# Substitutions in a minibinder against a Planctomycetota acylphosphatase

The target was an acylphosphatase from Planctomycetota.

Target sequence: MFAVQVRYYGRVQGVGFRATARDTARGFKLGGWVRNEPDGTVLLHAQGPESEVEAFLADLHERMSRFITREERTSVAASDKFSSRFEILR

Starting minibinder: MNLERFSSGGSPSDEERRRRALERFKDFAREMRREAEEDGASPAEAREAMRAQARYAIRYARALSDPELEREMREYFASQ

Backbone model:
Amino acid sequence: MFAVQVRYYGRVQGVGFRATARDTARGFKLGGWVRNEPDGTVLLHAQGPESEVEAFLADLHERMSRFITREERTSVAASDKFSSRFEILR
Amino acid sequence: MNLERFSSGGSPSDEERRRRALERFKDFAREMRREAEEDGASPAEAREAMRAQARYAIRYARALSDPELEREMREYFASQ
């Protein structure tokens, strides 16, 4: 199971980032979550087949690129929670 | 845009496909408005984000070669 977390910097809160991530995830076989962070960044977790996760991240970047100034990507352990659903955490 | 993920499998009527697409993008717009409110976005910021998603929805309808869907998307997002 391939799993990553991505932290997005820029004008990323209040611009529909979380909604866009969930909408984008509908087209892929993956699970995970996205949330606003208190420091103004957005943190996203995605897990699933590597090709699905990579395609999802590419599409999300394309949709939100005007708002993103930097991304930090970290490989992480997969979670039993969120294995087949993508949720907005509030 | 990855249209292969939206065009494979069963064969709903064009009308049902259009209805589902409209519901998807209306749900998306509602969530965007909720996020703008939660995050205290200015009217200008909220408008910019909504315009970006309107362009995406129009592109989606054009990629499906569905001019009725494109018209409905344009009308919906113009009222937002």

Every structure and binding outcome described here was computed, and none was measured.

## Round 1: E to M at position 35, D to H at position 39

Predicted binding was far weaker, and the variant had no reliable pose. In the starting binder's first helix, E35 had hydrogen-bonded to the target backbone from G16 through A19, while D39 had bonded to the target's G14 backbone and N36. Both formed salt bridges with target R18. Backbone NH groups beside an arginine suit a negative charge, so removing both carboxylates probably cost the binder an anchor.

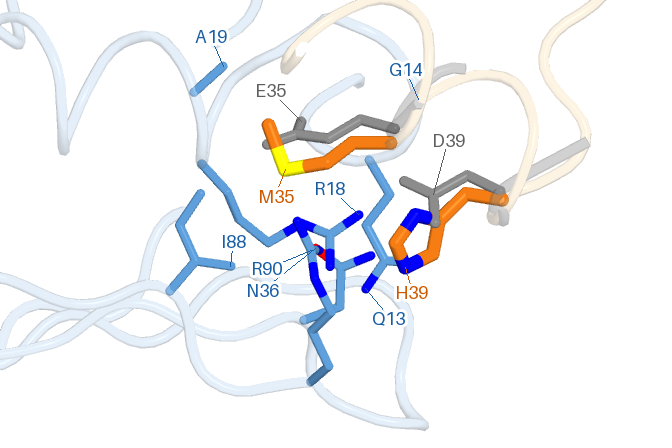
E to M at 35 and D to H at 39, overlaid on the earlier pose near target G14, R18, A19 and N36, with old side chains gray, new ones orange and target residues blue. Here and below, any dashes link polar atoms that lie close in one sampled model; the text follows the consensus of the predictions, so the two can differ.

## Round 2: R to F at position 24, D to K at position 39

This pair was predicted to weaken binding greatly, leaving no dependable pose. Binder R24, in the first helix, had paired with target D23 but also lain near the like charges of R26 and R63. The lysine was the more obvious suspect, since it put a positive charge where an acid had met target R18, though neither change was tested alone.

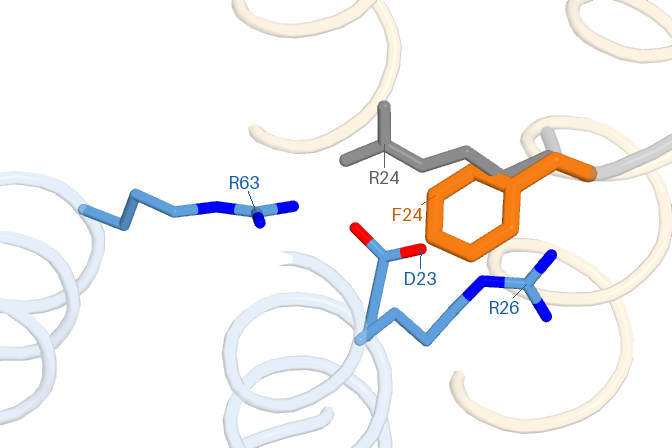
R to F at 24, overlaid on the earlier pose near target D23, R26 and R63.

## Round 3: E to K at position 35, A to D at position 49

The modelled interface deteriorated sharply, and the binder could not be placed with confidence. Lysine at 35 reversed the charge facing the target's R18 and neighboring backbone. In the binder's second helix, A49 had rested against target V15, a nonpolar contact ill suited to aspartate. Either mismatch could have been responsible.

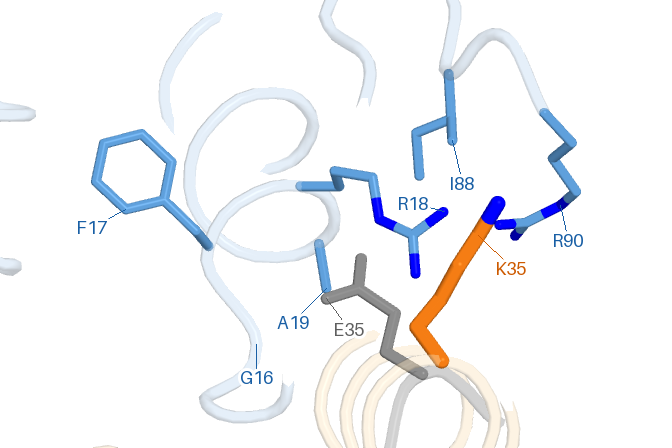
E to K at 35, overlaid on the earlier pose beside target G16, F17, R18 and A19.

## Round 4: E to L at position 35, A to H at position 36

Binding was predicted to be much weaker. Binder L35 lay against target R18, A19 and I88 but could make neither the backbone hydrogen bonds nor the salt bridge. H36, like the alanine before it, only grazed the target's loop around G14. Nearby, binder D39 lost its bond to G14, and binder E31 and E38 lost salt bridges to R90 and R18, respectively. Nonpolar contact apparently could not replace this polar network.

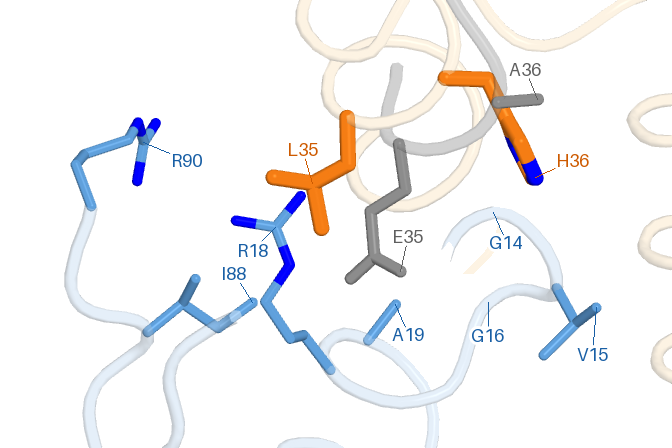
E to L at 35 and A to H at 36, with target G14, V15, G16, R18, A19 and I88.

## Round 5: E to Y at position 38, D to R at position 39

Predicted binding fell steeply, with no trustworthy pose. Binder E38 had formed salt bridges with target R18 and R90. The pair removed neighboring acids and introduced an arginine near R18, plausibly turning attraction into repulsion.

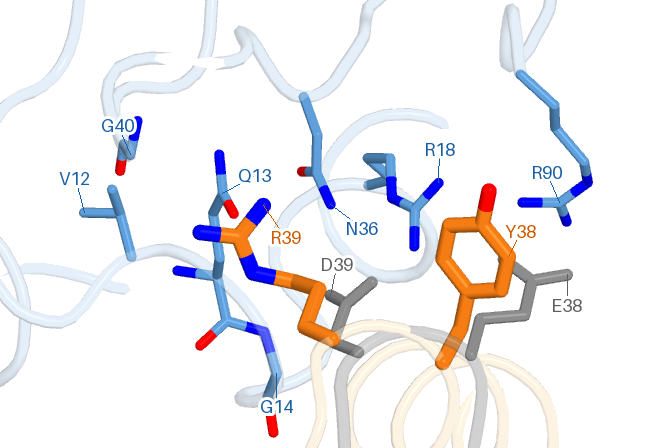
E to Y at 38 and D to R at 39, overlaid on the earlier pose near target G14, R18, N36 and R90.

## Round 6: E to Y at position 31, E to D at position 35

These substitutions were predicted to weaken binding. Binder Y31 lay against target R22 and I88, giving up the glutamate's salt bridges to R22 and R90. D35 still paired with target R18 and added R90, but its backbone bonding shrank to A19 alone. Aspartate is one methylene shorter than glutamate, which suggests that reach mattered as well as charge, although the tyrosine may have shared the blame.

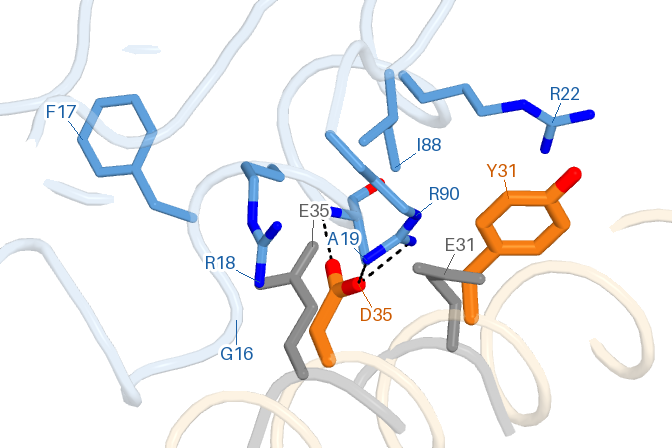
E to Y at 31 and E to D at 35, with target G16 through A19, R22, I88 and R90.

## Round 7: R to N at position 55, Y to S at position 56

The modelled interface deteriorated. In the binder's second helix, R55 had sat near the like charge of target R66, and Y56 had leaned on target R63. Neither replacement kept a steady contact. Binder E48 also came away from target F67, so the lost packing probably outweighed any relief from repulsion.

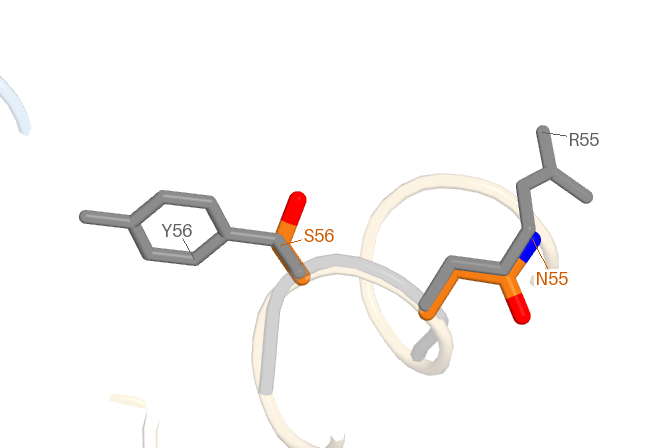
R to N at 55 and Y to S at 56, with the old binder overlaid on the new pose and no target residue close enough to draw.

## Round 8: E to D at position 31, E to L at position 38

Predicted binding was weaker. Binder D31 kept its contact with target A19 and its salt bridge to R22, but no longer reached I88 or R90. L38 rested on target R90 without the former bridges to R18 and R90. Together they left R90 without either acidic partner, a possible reason for the decline.

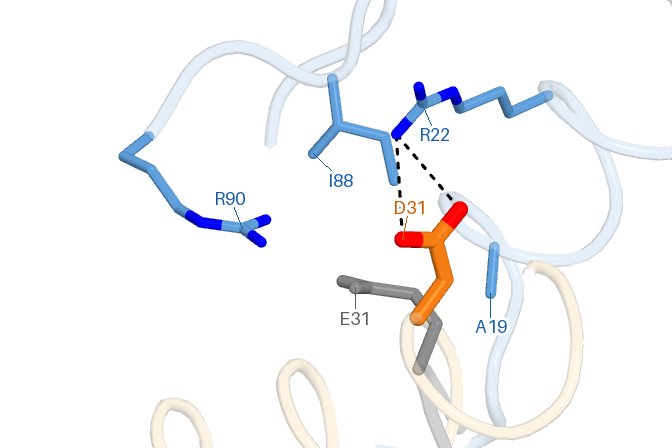
E to D at 31, with target A19, R22, I88 and R90.

## Round 9: R to L at position 34, E to Q at position 38

Predicted binding was essentially unchanged, and the starting design remained the current lead. Binder R34 had pressed against the like-charged target R90, whereas leucine made no steady contact. Q38 only brushed target R18 and R90. Removing a repulsion may have offset the lost salt bridges, or those bridges may have contributed little.

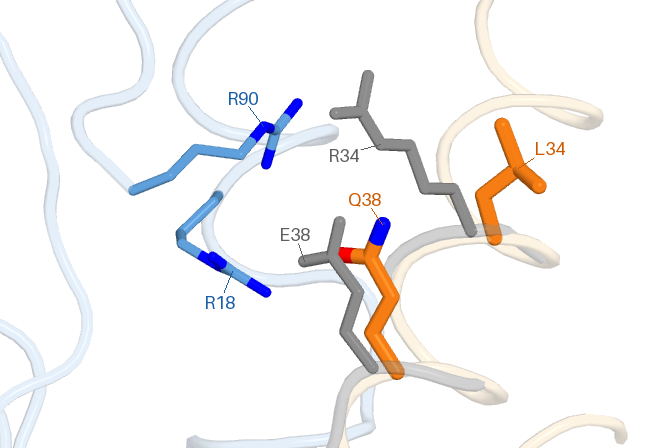
R to L at 34 and E to Q at 38, with target R18 and R90.

## Round 10: M to V at position 32, R to E at position 51

The modelled interface improved, and this variant became the current lead, carrying both substitutions forward. Binder M32 had packed against target G16, while the smaller valine lightly touched V15, G16, A19 and T20. Position 51, in the second helix, had no steady contact in either form.

Elsewhere, binder A36 settled against target G14, and binder Q53 gained contact with T20 and a hydrogen bond to the R63 backbone. Binder R24 moved away from target D23 and R63, and binder E31 lost its bridge to R90. Valine may have let the helices seat differently, while glutamate may have suited the arginine-rich surface from a distance.

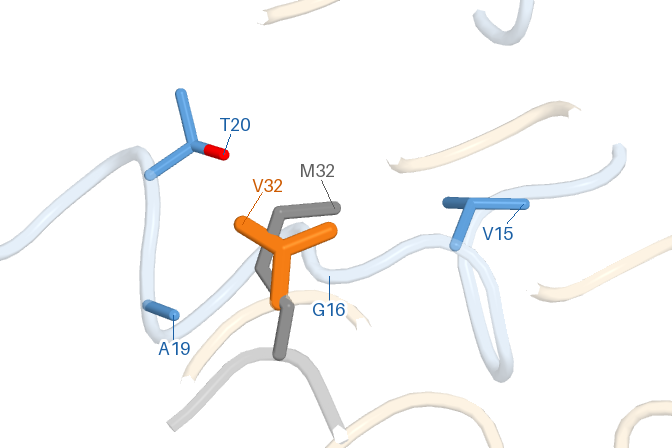
M to V at 32, with target V15, G16, A19 and T20.

## Round 11: R to Q at position 5, A to I at position 52

Binding was predicted to match that of the current lead, which was kept. Binder R5, in a loop, had paired with target D23 while lying near the like charge of R63, and glutamine dropped both interactions. In the second helix, I52 touched target R66 and F67 just as alanine had. The extra bulk seemed to be tolerated without finding new partners.

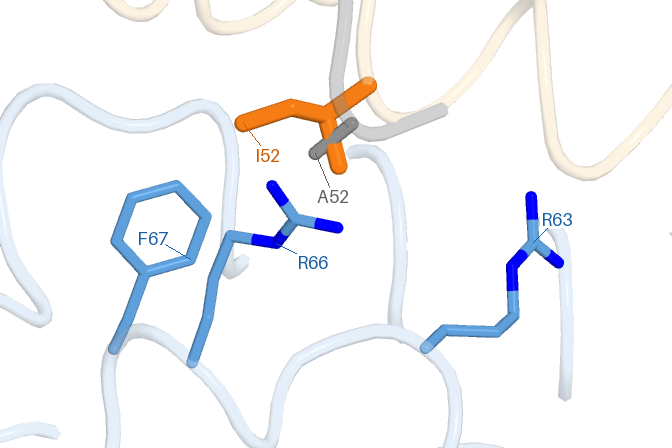
A to I at 52, with target R63, R66 and F67.

## Round 12: E to Y at position 35, A to L at position 52

Predicted binding was weaker than the current lead's. Binder Y35 lay against target R18 and I88, without the glutamate's backbone bonds or salt bridge, and binder Q53 lost its bond to the R63 backbone. L52 retained the contacts with target R66 and F67. Since isoleucine had seemed acceptable there, position 35 was the likelier cause.

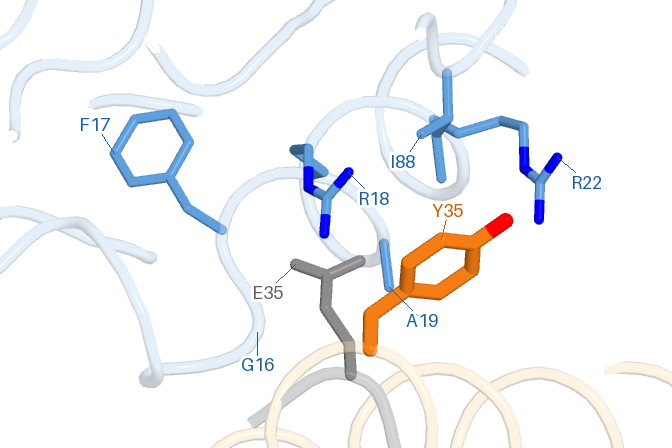
E to Y at 35, with target G16 through A19, R22 and I88.

## Round 13: E to F at position 35, Y to Q at position 56

The modelled interface deteriorated severely. Binder F35 touched target R18, A19, I88 and R90, but its ring offered no equivalent of the carboxylate's bonds. Binder Y56 had hydrogen-bonded to target D59 and packed against E62 and R63, whereas glutamine engaged only R63, through packing and a hydrogen bond. Both helices thus gave up interactions, and both losses may have counted.

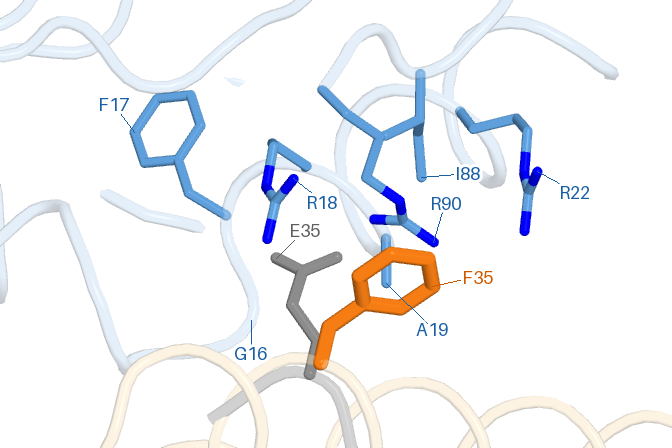
E to F at 35, with target G16 through A19, R22, I88 and R90.

## Round 14: F to H at position 28, E to R at position 72

This pair was predicted to strengthen binding, and both substitutions passed into the new current lead. In the binder's first helix, F28 had packed against target A19, T20, D23 and R63. Histidine kept the packing on A19, T20 and D23 and hydrogen-bonded to T20 and R63, although binder A36 and Q53 lost packing on G14 and T20, respectively.

A polar ring plausibly suited this partly polar patch better. Position 72, in the third helix, made no steady contact before or after, but an indirect contribution could not be excluded.

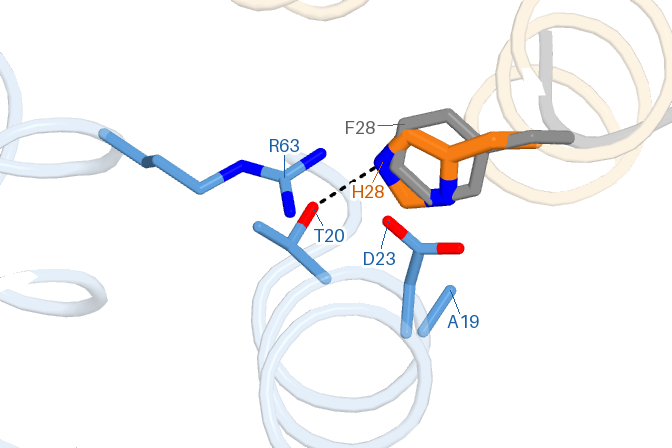
F to H at 28, with target A19, T20, D23 and R63.

## Round 15: E to D at position 31, R to A at position 34

Predicted binding held about level, so the current lead stayed. Binder E31 had bridged to target R22, while the shorter aspartate only skimmed A19 and R22. Position 34 had no steady contact either way. Binder R24 regained its salt bridge with target D23, which may have compensated, or the R22 bridge may have been dispensable.

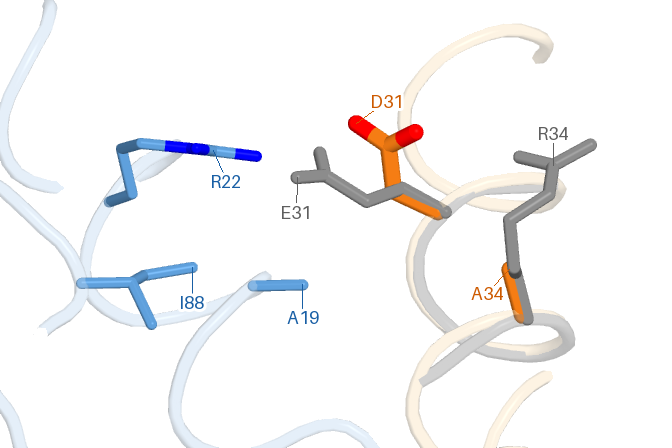
E to D at 31 and R to A at 34, with target A19, R22 and I88.

## Round 16: R to Y at position 5, H to Y at position 28

Predicted binding was far weaker. Binder position 5 had no steady contact before or after, and Y28 kept the histidine's contacts while adding packing on target R63, so the local contacts did not explain the drop. Elsewhere, binder Q53 lost its hydrogen bonds to R63, binder A52 left target F67, and binder R24 approached R63's like charge, though R24 and E31 gained salt bridges. The longer tyrosine at 28 may have displaced the second helix.

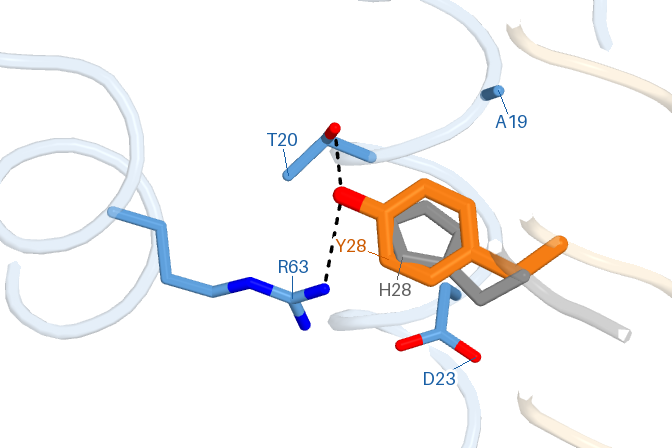
H to Y at 28, with target A19, T20, D23 and R63.

## Round 17: R to D at position 24, R to K at position 59

The modelled interface was neither better nor worse, and the substitutions were not kept. Binder D24 removed the like-charge encounter with target R26 but made no steady contact of its own. In the second helix, K59 preserved the arginine's salt bridge to target E62, suggesting that either positive side chain could serve.

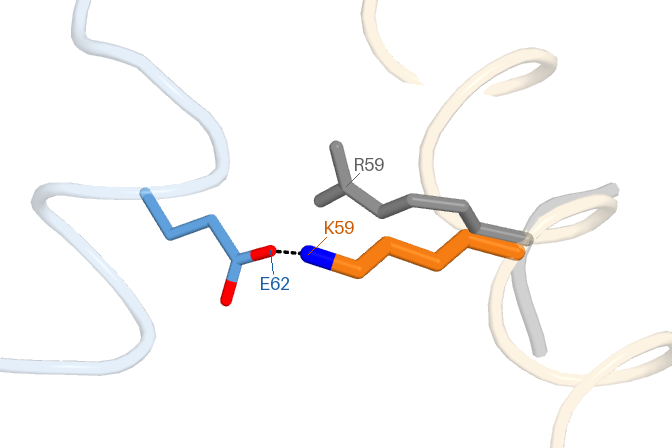
R to K at 59, with target E62.

## The final design

The best design was the lead from round 14, combining F to H at position 28, M to V at position 32, R to E at position 51 and E to R at position 72. Its interface was modelled with confidence, and its predicted binding was far stronger than the starting design's.

Final minibinder: MNLERFSSGGSPSDEERRRRALERFKDHAREVRREAEEDGASPAEAREAMEAQARYAIRYARALSDPELERRMREYFASQ

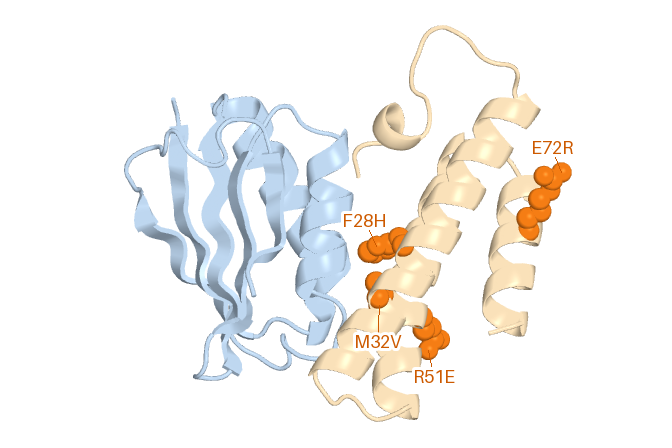
The final complex, with the target pale blue, the binder pale orange and side chains that differ from the start as orange spheres.

## What this target wants from a binder

Above all, the predictions favored acids facing the target's G14 to A19 stretch: glutamate at binder position 35 for the backbone and R18, and aspartate at 39 for G14, R18 and N36. Every variant that replaced either had weaker predicted binding, although each carried a second substitution.

Further along the first helix, the predictions favored histidine at 28, bonding to target T20 and R63, and a compact valine at 32, each adopted alongside a change that made no steady contact. On the second helix, the favored design had alanine at 49 against target V15, glutamine at 53 bonding to R63, tyrosine at 56 against E62 and R63, and a positive side chain at 59 for E62. Binder positions 24, 31, 34, 38 and 52 appeared more forgiving, at least in some pairings.

The predictions argued against positive or nonpolar residues at 35, basic residues at 39, tyrosine at 28, and trading away the aromatic ring at 56. Against this arginine-rich surface, they favored well-placed carboxylates and hydrogen bonds over added bulk.